# Editing an antibody Fv against 4-coumarate-CoA ligase

The target was 4-coumarate-CoA ligase from Mesangiospermae, possibly a single domain of it: MGQTKFLHASCMVQVPPAELEHLLQTHPNIIEAAVVPYPNEEAGQVPVAFVVRLLDSTVSESQLMEFVAQQVAPYKRIHHVLFVNSIQKNAAGKILRKDLVRLATLKINSKL

The starting Fv, numbered sequentially along each chain: VH: EVQLVESGGGLVQPGGSLRLSCAASGFNISDYWLSWVRQAPGKGLEWVSVIKEDGDTNYADSVKGRFTISRHNSKNTLYLQMNSLRAEDTAVYYCARLAAARAVWGQGTTVTVSS VL: DIVMTQSPSFLSASVGDRVTITCRASQGVNSYYFAWYQQKPGKAPKLLIYAADRLESGVPSRFSGSGSGTEFTLTISSLQPEDFATYYCQQTDSGGPTTFGQGTKLEIK

Backbone model:
């Protein structure tokens, strides 16, 4: 039996956002990506990506999830992709991740 | 290889009409936004119109009501119908995909509106 | 409607000079859909910089871009003879409309 609740938290700690962000940004239709941890009752936390795509791209959430899934171990897989027009940053150029977590909650709940 | 090739330019009198064509290859035009951009002799670039992937269109104020952008998806061809032409419409007309990266431009076709 | 104003409209410089061109928007624009183009006589425009600061493939590293909101710059760190051209800034709105600056003609002394 062991560390069931902590295994989900450990998976998010073991997958730095930068690795998944870099991978997403290799996609020809992606301008920028930000990956945040998102609460999940079953897994504890899962990776969620905010993506700025080319203005005229119709690349889908499922296509990007599959693009990542083909290149990472299963525990690194992205559970949601949320398309945005910009990724908010502070004056130092750092991604405002707390604001993105709140935005993920709003956007994912509205899909339900 | 992605390409855009314009045609249909020529000399036309004021008040006349002309239809420009833009043949696309290497991609399906129904998947992207396509624009017309024009450049009067010795002048800068002026965006004219866009058709979005979902068929929505938009126009510069200078051409609204006179110009119509359209496409024929099975021919992979973009069109610009220009009516009520004026001297100030004289320009090289470019067909372009103005995506954030990998912008694609045609070679341009010349429209001259003159008596 | 957004107006994009470039400064200067003309620039004369020598090979090796550092050149800076500024583009000011009349209201804030999305820097992810802001671009710089180079156009040589008789040719279609060529994309140099996209997303305000990212170099397009095949463009020499002496070109760079910066800025956000209402003010953007294009810099050529060491001007080469082939950089004689006219430069345009561009923004595209998420609704589809695009605006270009009036252009900056760069002449090599």
């Amino acid at each position: 039996m062991g560390q069931t609740k902590f295994l989900h938290a450990s998976c998010m700690v073991q997958v730095p956002p930068a690795e998944l962000e870099h991978l997403l940004q290799t996609h020809p239709n992606i301008i920028e990506a930000a990956v945040v941890p998102y609460p999940n009752e079953e897994a504890g936390q899962v990776p969620v990506a905010f993506v700025v795509r080319l203005l005229d791209s119709t690349v889908s959430e499922s296509q990007l999830m599959e693009f990542v899934a083909q290149q990472v171990a299963p525990y690194k897989r992205i559970h949601h992709v949320l398309f945005v027009n910009s990724i908010q940053k502070n004056a130092a150029g750092k991604i405002l991740r707390k604001d993105l977590v709140r935005l993920a909650t709003l956007k994912i709940n509205s899909k339900l | 290889e992605v390409q855009l090739v314009e045609s249909g330019g020529g000399l036309v009198q004021p008040g006349g009409s002309l239809r420009l064509s833009c043949a696309a290859s290497g991609f399906n035009i129904s998947d992207y936004w396509l624009s017309w951009v024009r450049q009067a002799p010795g002048k800068g670039l002026e965006w004219v119109s866009v058709i979005k992937e979902d068929g929505d269109t938009n126009y510069a104020d200078s051409v609204k009501g006179r110009f119509t952008i359209s496409r024929h998806n099975s021919k992979n061809t973009l069109y610009l119908q220009m009516n009520s032409l004026r001297a100030e419409d004289t320009a090289v007309y470019y067909c372009a995909r103005l995506a954030a990266a990998r912008a694609v431009w045609g070679q341009g076709t010349t429209v001259t509106v003159s008596s | 409607d957004i107006v994009m104003t470039q400064s200067p409209s003309f620039l004369s410089a020598s090979v090796g000079d550092r050149v800076t061109i500024t583009c000011r928007a009349s209201q804030g624009v999305n820097s992810y859909y802001f671009a710089w183009y180079q156009q040589k006589p008789g040719k279609a425009p060529k994309l140099l910089i996209y997303a305000a600061d990212r170099l397009e493939s095949g463009v020499p590293s002496r070109f760079s871009g910066s800025g956000s909101g209402t003010e953007f710059t294009l810099t050529i760190s060491s001007l080469q003879p082939e950089d004689f051209a006219t430069y345009y800034c561009q923004q595209t709105d998420s609704g589809g409309p695009t605006t270009f600056g009036q252009g900056t003609k760069l002449e090599i002394k």

Every structure and change in binding described here was predicted, not measured.

## Variant 1

Let's begin with H:Y32Q and L:Y32F, which together were predicted to diminish binding sharply. (H: and L: mark the binder's heavy and light chains; unprefixed residues are the target's.) In the parent sequence, H:Y32 lay against D56, while L:Y32 rested on I31, E32, V52 and S86 and hydrogen-bonded to E32. Phenylalanine lacks the hydroxyl for that bond, but the variant could not be placed reliably, so the cause stayed uncertain.

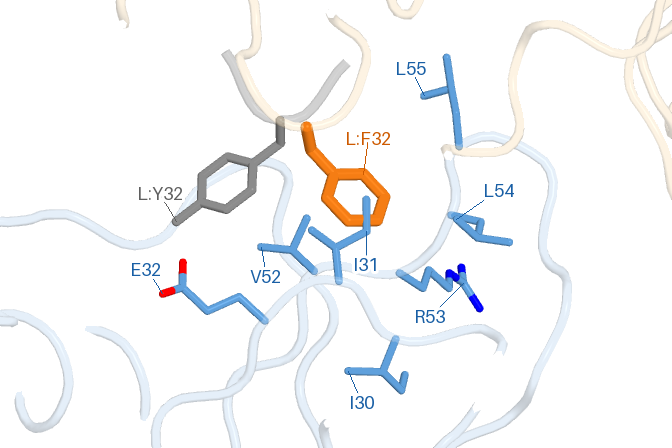
L:Y32F laid onto the parent pose near I31, E32 and V52, with the old side chain gray, the new one orange and target residues blue. Each close-up shows one of several predicted models, with close polar atoms joined by dashes; only those that persist from model to model count as bonds in the text.

## Variant 2

H:R97D, H:A100S and H:R102F, all in CDR-H3, were computed to be strongly unfavorable. H:R97 had formed a salt bridge with D56, and H:R102 a hydrogen bond to the P28 backbone. No dependable structure emerged, though swapping a positive charge for a negative one beside D56 plausibly caused repulsion.

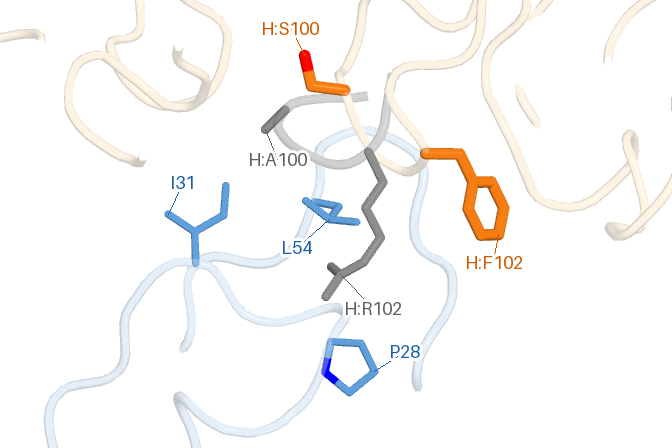
H:R102F and H:A100S laid onto the parent pose, with P28, I31 and L54.

## Variant 3

Combining H:Y32Q, L:Y32W, L:Y33N and L:R54Q gave a far poorer predicted binder. L:Y33 had covered I31 and L55 and bonded to the R53 backbone, while L:R54 had paired with E32. Much of the light chain's contact surface changed at once, and without a trustworthy pose we cannot apportion the loss.

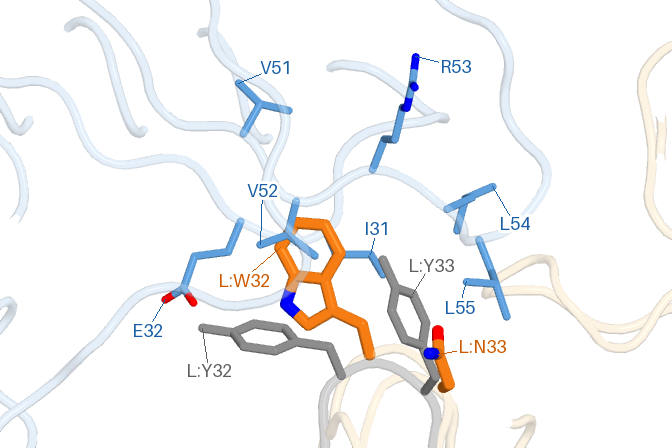
L:Y32W and L:Y33N laid onto the parent pose, with I31, E32, R53 and L55.

## Variant 4

Next came H:D31Y, H:E53H, H:A100S and L:N30H, predicted to diminish binding greatly. H:E53 had leaned on T58 and L:N30 had bonded to the N85 backbone; the other positions only grazed the target. The new rings may have fitted badly, but the binding mode was too uncertain to tell.

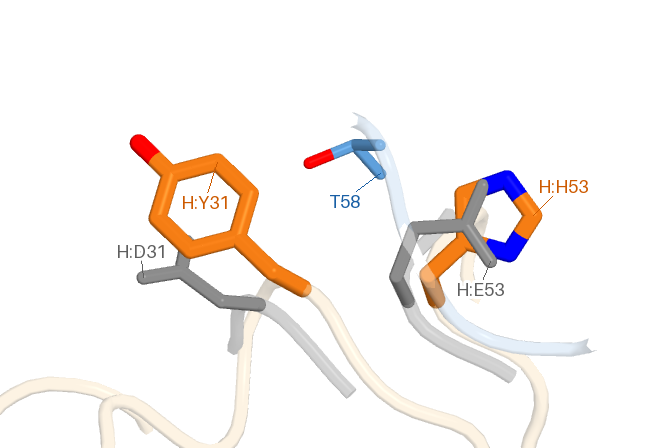
H:D31Y and H:E53H laid onto the parent pose, with T58.

## Variant 5

H:Y32H with L:T92Q was computed to be favorable, and this became the parent sequence. Look at D56: tyrosine had simply rested against it, whereas histidine also made a hydrogen bond, its ring NH being a natural donor to a carboxylate. L:Q92 lay against L55 as threonine had, and H:R102 gained contact with L54. The new bond is a likely contributor, although neither edit was tried alone.

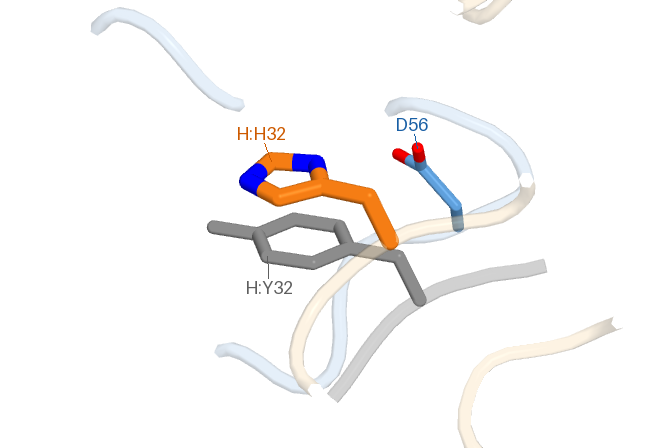
H:Y32H beside D56.

## Variant 6

With H:D31R, H:W33K, L:Y32W and L:Y33V, the Fv was a much poorer predicted binder. H:W33 had covered L55 and D56, and L:Y33 had spanned I31, L54 and L55. Lysine and valine offer no comparable flat face, which may explain why no convincing complex was found.

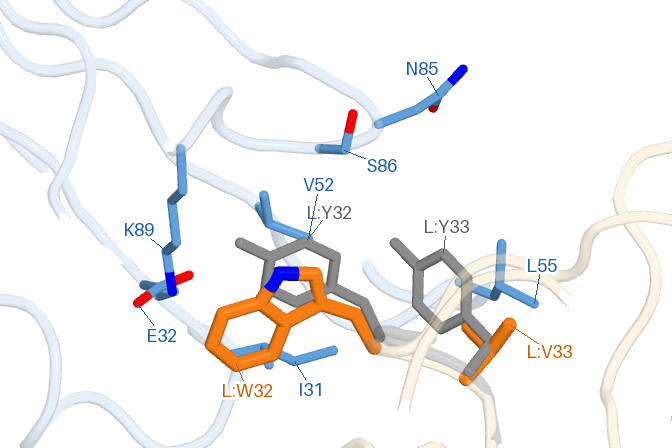
L:Y32W and L:Y33V laid onto the parent pose, with I31, E32, V52 and L55.

## Variant 7

H:A100T, L:Y32I, L:Y33N and L:R54W were computed to be highly unfavorable. Both CDR-L1 tyrosines went, along with the arginine facing E32. The placement was unreliable, but losing rings that combined hydrophobic contact with hydrogen bonding is a reasonable suspect.

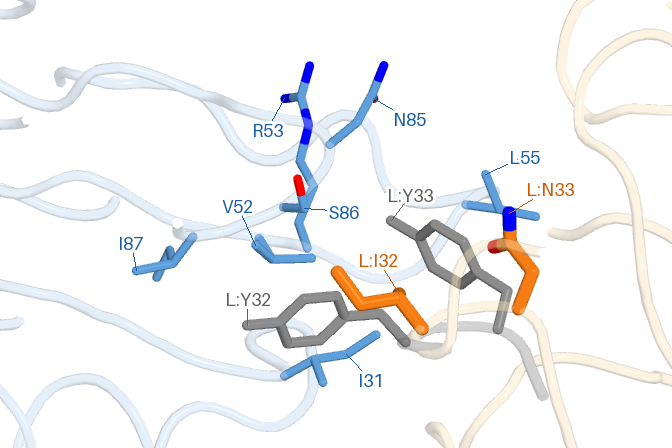
L:Y32I and L:Y33N laid onto the parent pose, with I31, V52, R53 and L55.

## Variant 8

Together, H:E53Q, H:A100S and H:A101K were predicted to boost binding, and all were carried forward. In CDR-H2, glutamate had touched T58; glutamine instead bonded to the D56 backbone, and removed a negative charge near that aspartate. H:A101 had only brushed L54, but the longer lysine lay along P28 and L54 and bonded to the I30 backbone. H:S100 stayed peripheral, and H:R102 lost its packing against P28 and L54. The new backbone bonds may have outweighed that loss.

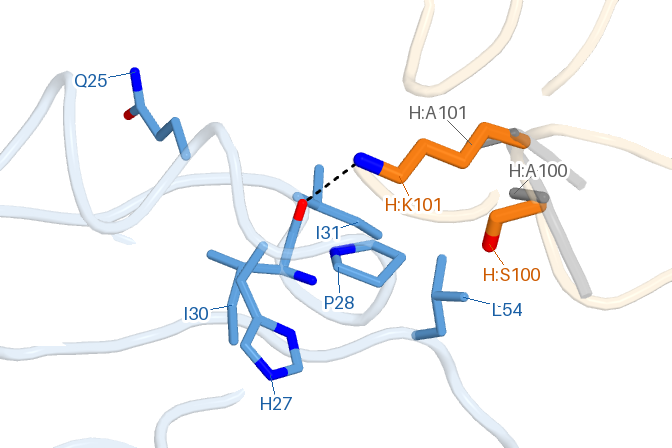
H:A101K and H:A100S, with P28, I30, I31 and L54.

## Variant 9

The set H:H32K, H:Q53R and H:S100I made a poorer predicted binder. H:K32 gave up histidine's bond to D56, H:R53 left the D56 backbone for T58, and H:I100 found no lasting contact. H:K101 traded L54 for the H27 backbone, and H:R102 regained P28. Notice that extra positive charge did not secure D56, which suggests that donor geometry mattered more.

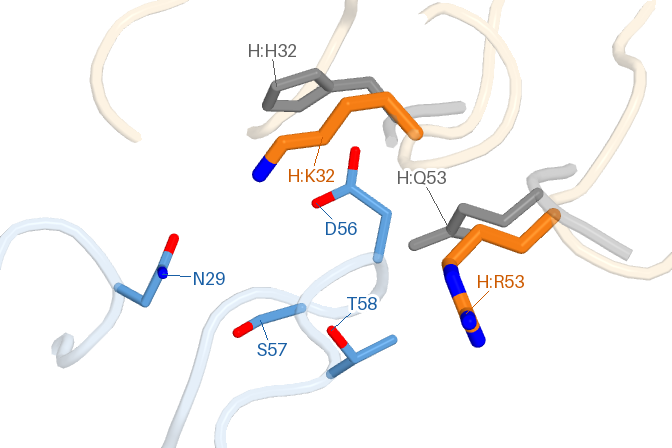
H:Q53R and H:H32K, with N29, D56 and T58.

## Variant 10

H:L34M, H:A99S, L:D53S and L:E56Q yielded a better predicted binder, the new parent sequence. Alanine at H:99 had merely touched D56; serine's small hydroxyl hydrogen-bonded to it. Nearby, H:K101 exchanged L54 for the H27 backbone, and H:R102 settled against P28 and bonded to N29. The other edited positions made no persistent target contact, so serine offers the most visible explanation, though indirect effects remain possible.

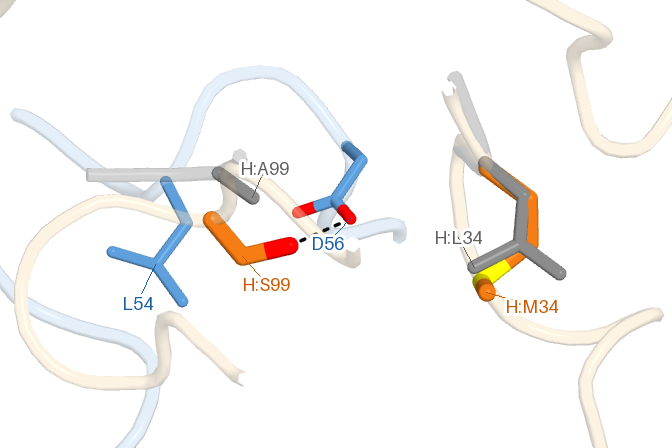
H:A99S and H:L34M, with L54 and D56.

## Variant 11

Introducing H:H32K, H:W33K, H:R97K and H:S100A was predicted to diminish binding severely. These edits removed the histidine bonded to D56 and the tryptophan covering L55 and D56. No credible pose resulted, so we can only infer that flexible lysines were poor substitutes for those rings.

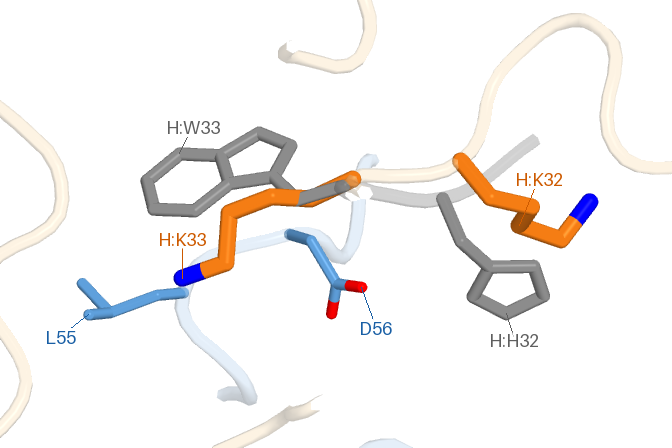
H:W33K and H:H32K laid onto the parent pose, with L55 and D56.

## Variant 12

H:R97K, H:S100R and H:R102Q were computed to be very unfavorable. H:R102 had lain against P28 and L54 and bonded to N29; glutamine only skimmed them. H:K97 lost arginine's marginal contact with D56, and H:R100 just grazed L54. H:K101 also slipped off P28, bonding to the Q25 backbone. A looser hold around P28 probably contributed.

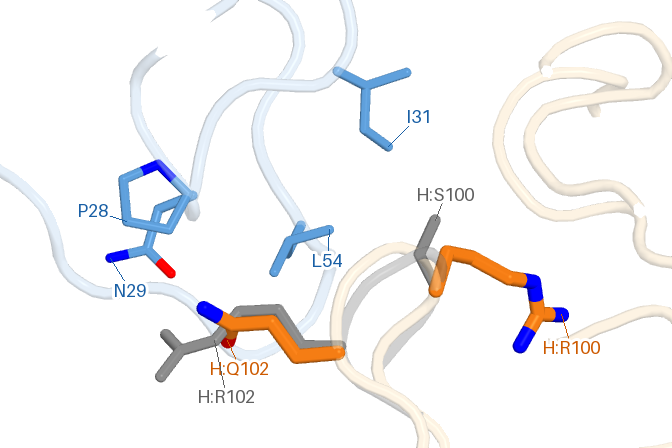
H:R102Q and H:S100R, with P28, N29 and L54.

## Variant 13

A far poorer predicted binder came from H:H32E, H:R97I and H:S100G. Where histidine had bonded to D56, glutamate put a like charge beside it, presumably causing repulsion. H:I97 and H:G100 hardly met the target, much like their predecessors, and H:R102 came away from P28.

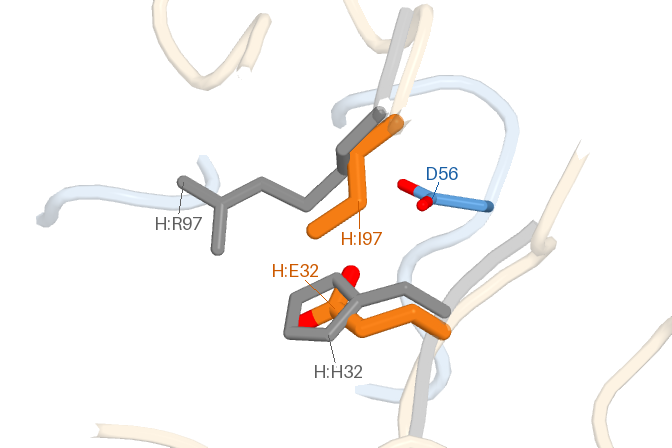
H:H32E and H:R97I beside D56.

## Variant 14

Pairing H:R97Q with L:Y32F was predicted to diminish binding. Phenylalanine kept tyrosine's packing but lost its hydrogen bonds to E32 and the I87 backbone, suggesting that the hydroxyl mattered. However, H:K101 and H:R102 also left P28. Although H:Q97 grazed D56 just as arginine had, it may have disturbed CDR-H3.

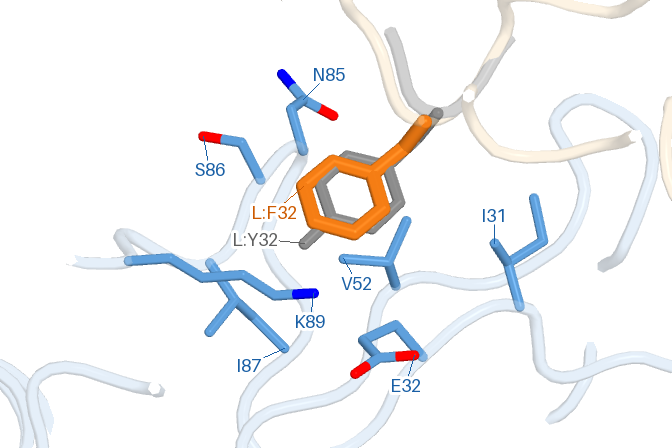
L:Y32F, with I31, E32, V52, S86 and I87.

## Variant 15

H:R102W and L:R54K were computed to be about neutral, and the parent sequence stayed. Tryptophan preserved contact with P28 and L54, bonding to the P28 backbone instead of N29. In CDR-L2, lysine kept the E32 salt bridge but lost the I31 backbone bond. H:K101 let go of H27 and P28, while H:Q53 moved against D56. Gains and losses may have cancelled.

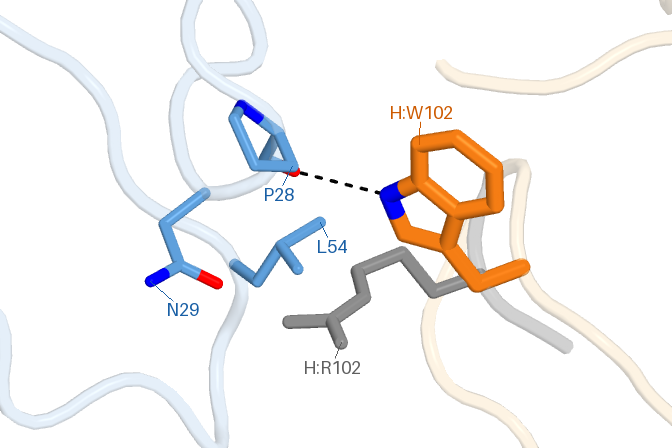
H:R102W, with P28, N29 and L54.

## Variant 16

L:R54S with L:D93E left predicted binding essentially unchanged and was not kept. Serine abandoned both the E32 salt bridge and the I31 backbone bond, while L:E93 brushed L55 as aspartate had. The contacts do not explain this tolerance; perhaps the salt bridge barely repaid the cost of shedding water.

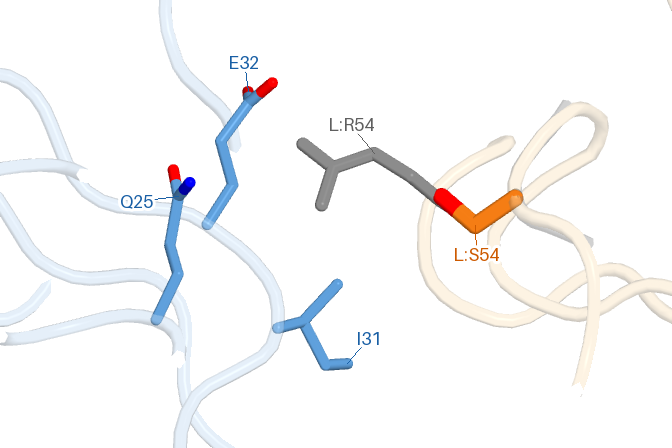
L:R54S, with Q25, I31 and E32.

## Variant 17

H:K101A, L:Q56E and L:Q92T, each restoring a starting residue, were computed to be unfavorable. Alanine could not reach P28 or the H27 and I30 backbones as lysine had. H:S99 also lost its bond to D56, and H:R102 lost N29 and L54. L:T92 still touched L55 and L:E56 stayed clear of the target, so the lysine may have been steadying CDR-H3.

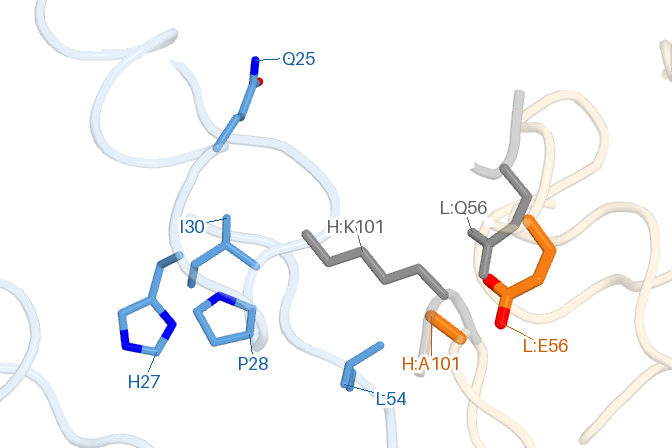
H:K101A and L:Q56E, with H27, P28, I30 and L54.

## The resulting design

The best design was variant 10, which also carried the edits of variants 5 and 8. It was a far better predicted binder than the start, with a confidently modelled interface.

Its sequence: VH: EVQLVESGGGLVQPGGSLRLSCAASGFNISDHWMSWVRQAPGKGLEWVSVIKQDGDTNYADSVKGRFTISRHNSKNTLYLQMNSLRAEDTAVYYCARLSSKRAVWGQGTTVTVSS VL: DIVMTQSPSFLSASVGDRVTITCRASQGVNSYYFAWYQQKPGKAPKLLIYAASRLQSGVPSRFSGSGSGTEFTLTISSLQPEDFATYYCQQQDSGGPTTFGQGTKLEIK

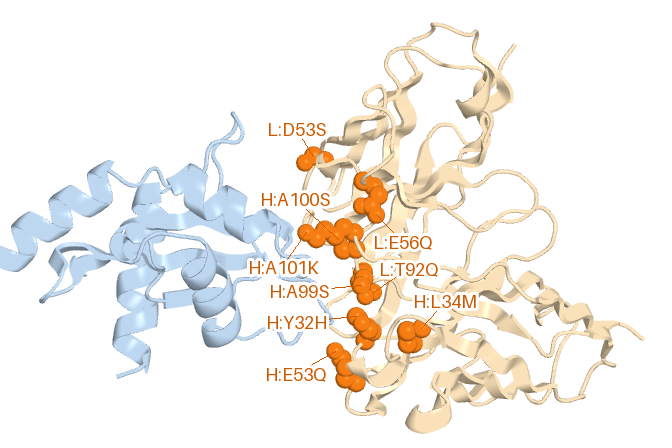
The whole final complex, target pale blue and binder pale orange, with side chains that differ from the start as orange spheres.

## What this target wants

So what did the predictions favor? Edits came in groups, so these preferences are inferences.

Around D56, they favored well-placed neutral hydrogen-bonding groups: histidine at H:32, serine at H:99 and glutamine at H:53. Variants with acids at H:32 or H:97, or lysine at H:32, fared poorly. So did every variant replacing H:R97, despite its marginal final contact.

Across I31, V52 and L55, they favored keeping the aromatic residues L:Y32, L:Y33 and H:W33, with the L:Y32 hydroxyl available to E32 and I87. L:Q92 and L:N30 completed the contacts at L55 and N85.

Along H27 to I30, they favored long side chains that both pack and donate hydrogen bonds: lysine at H:101, and arginine or possibly tryptophan at H:102. The L:R54 salt bridge appeared dispensable.

Above all, the predictions favored adding hydrogen bonds around an intact aromatic core, and disfavored stripping its rings or placing negative charge beside D56.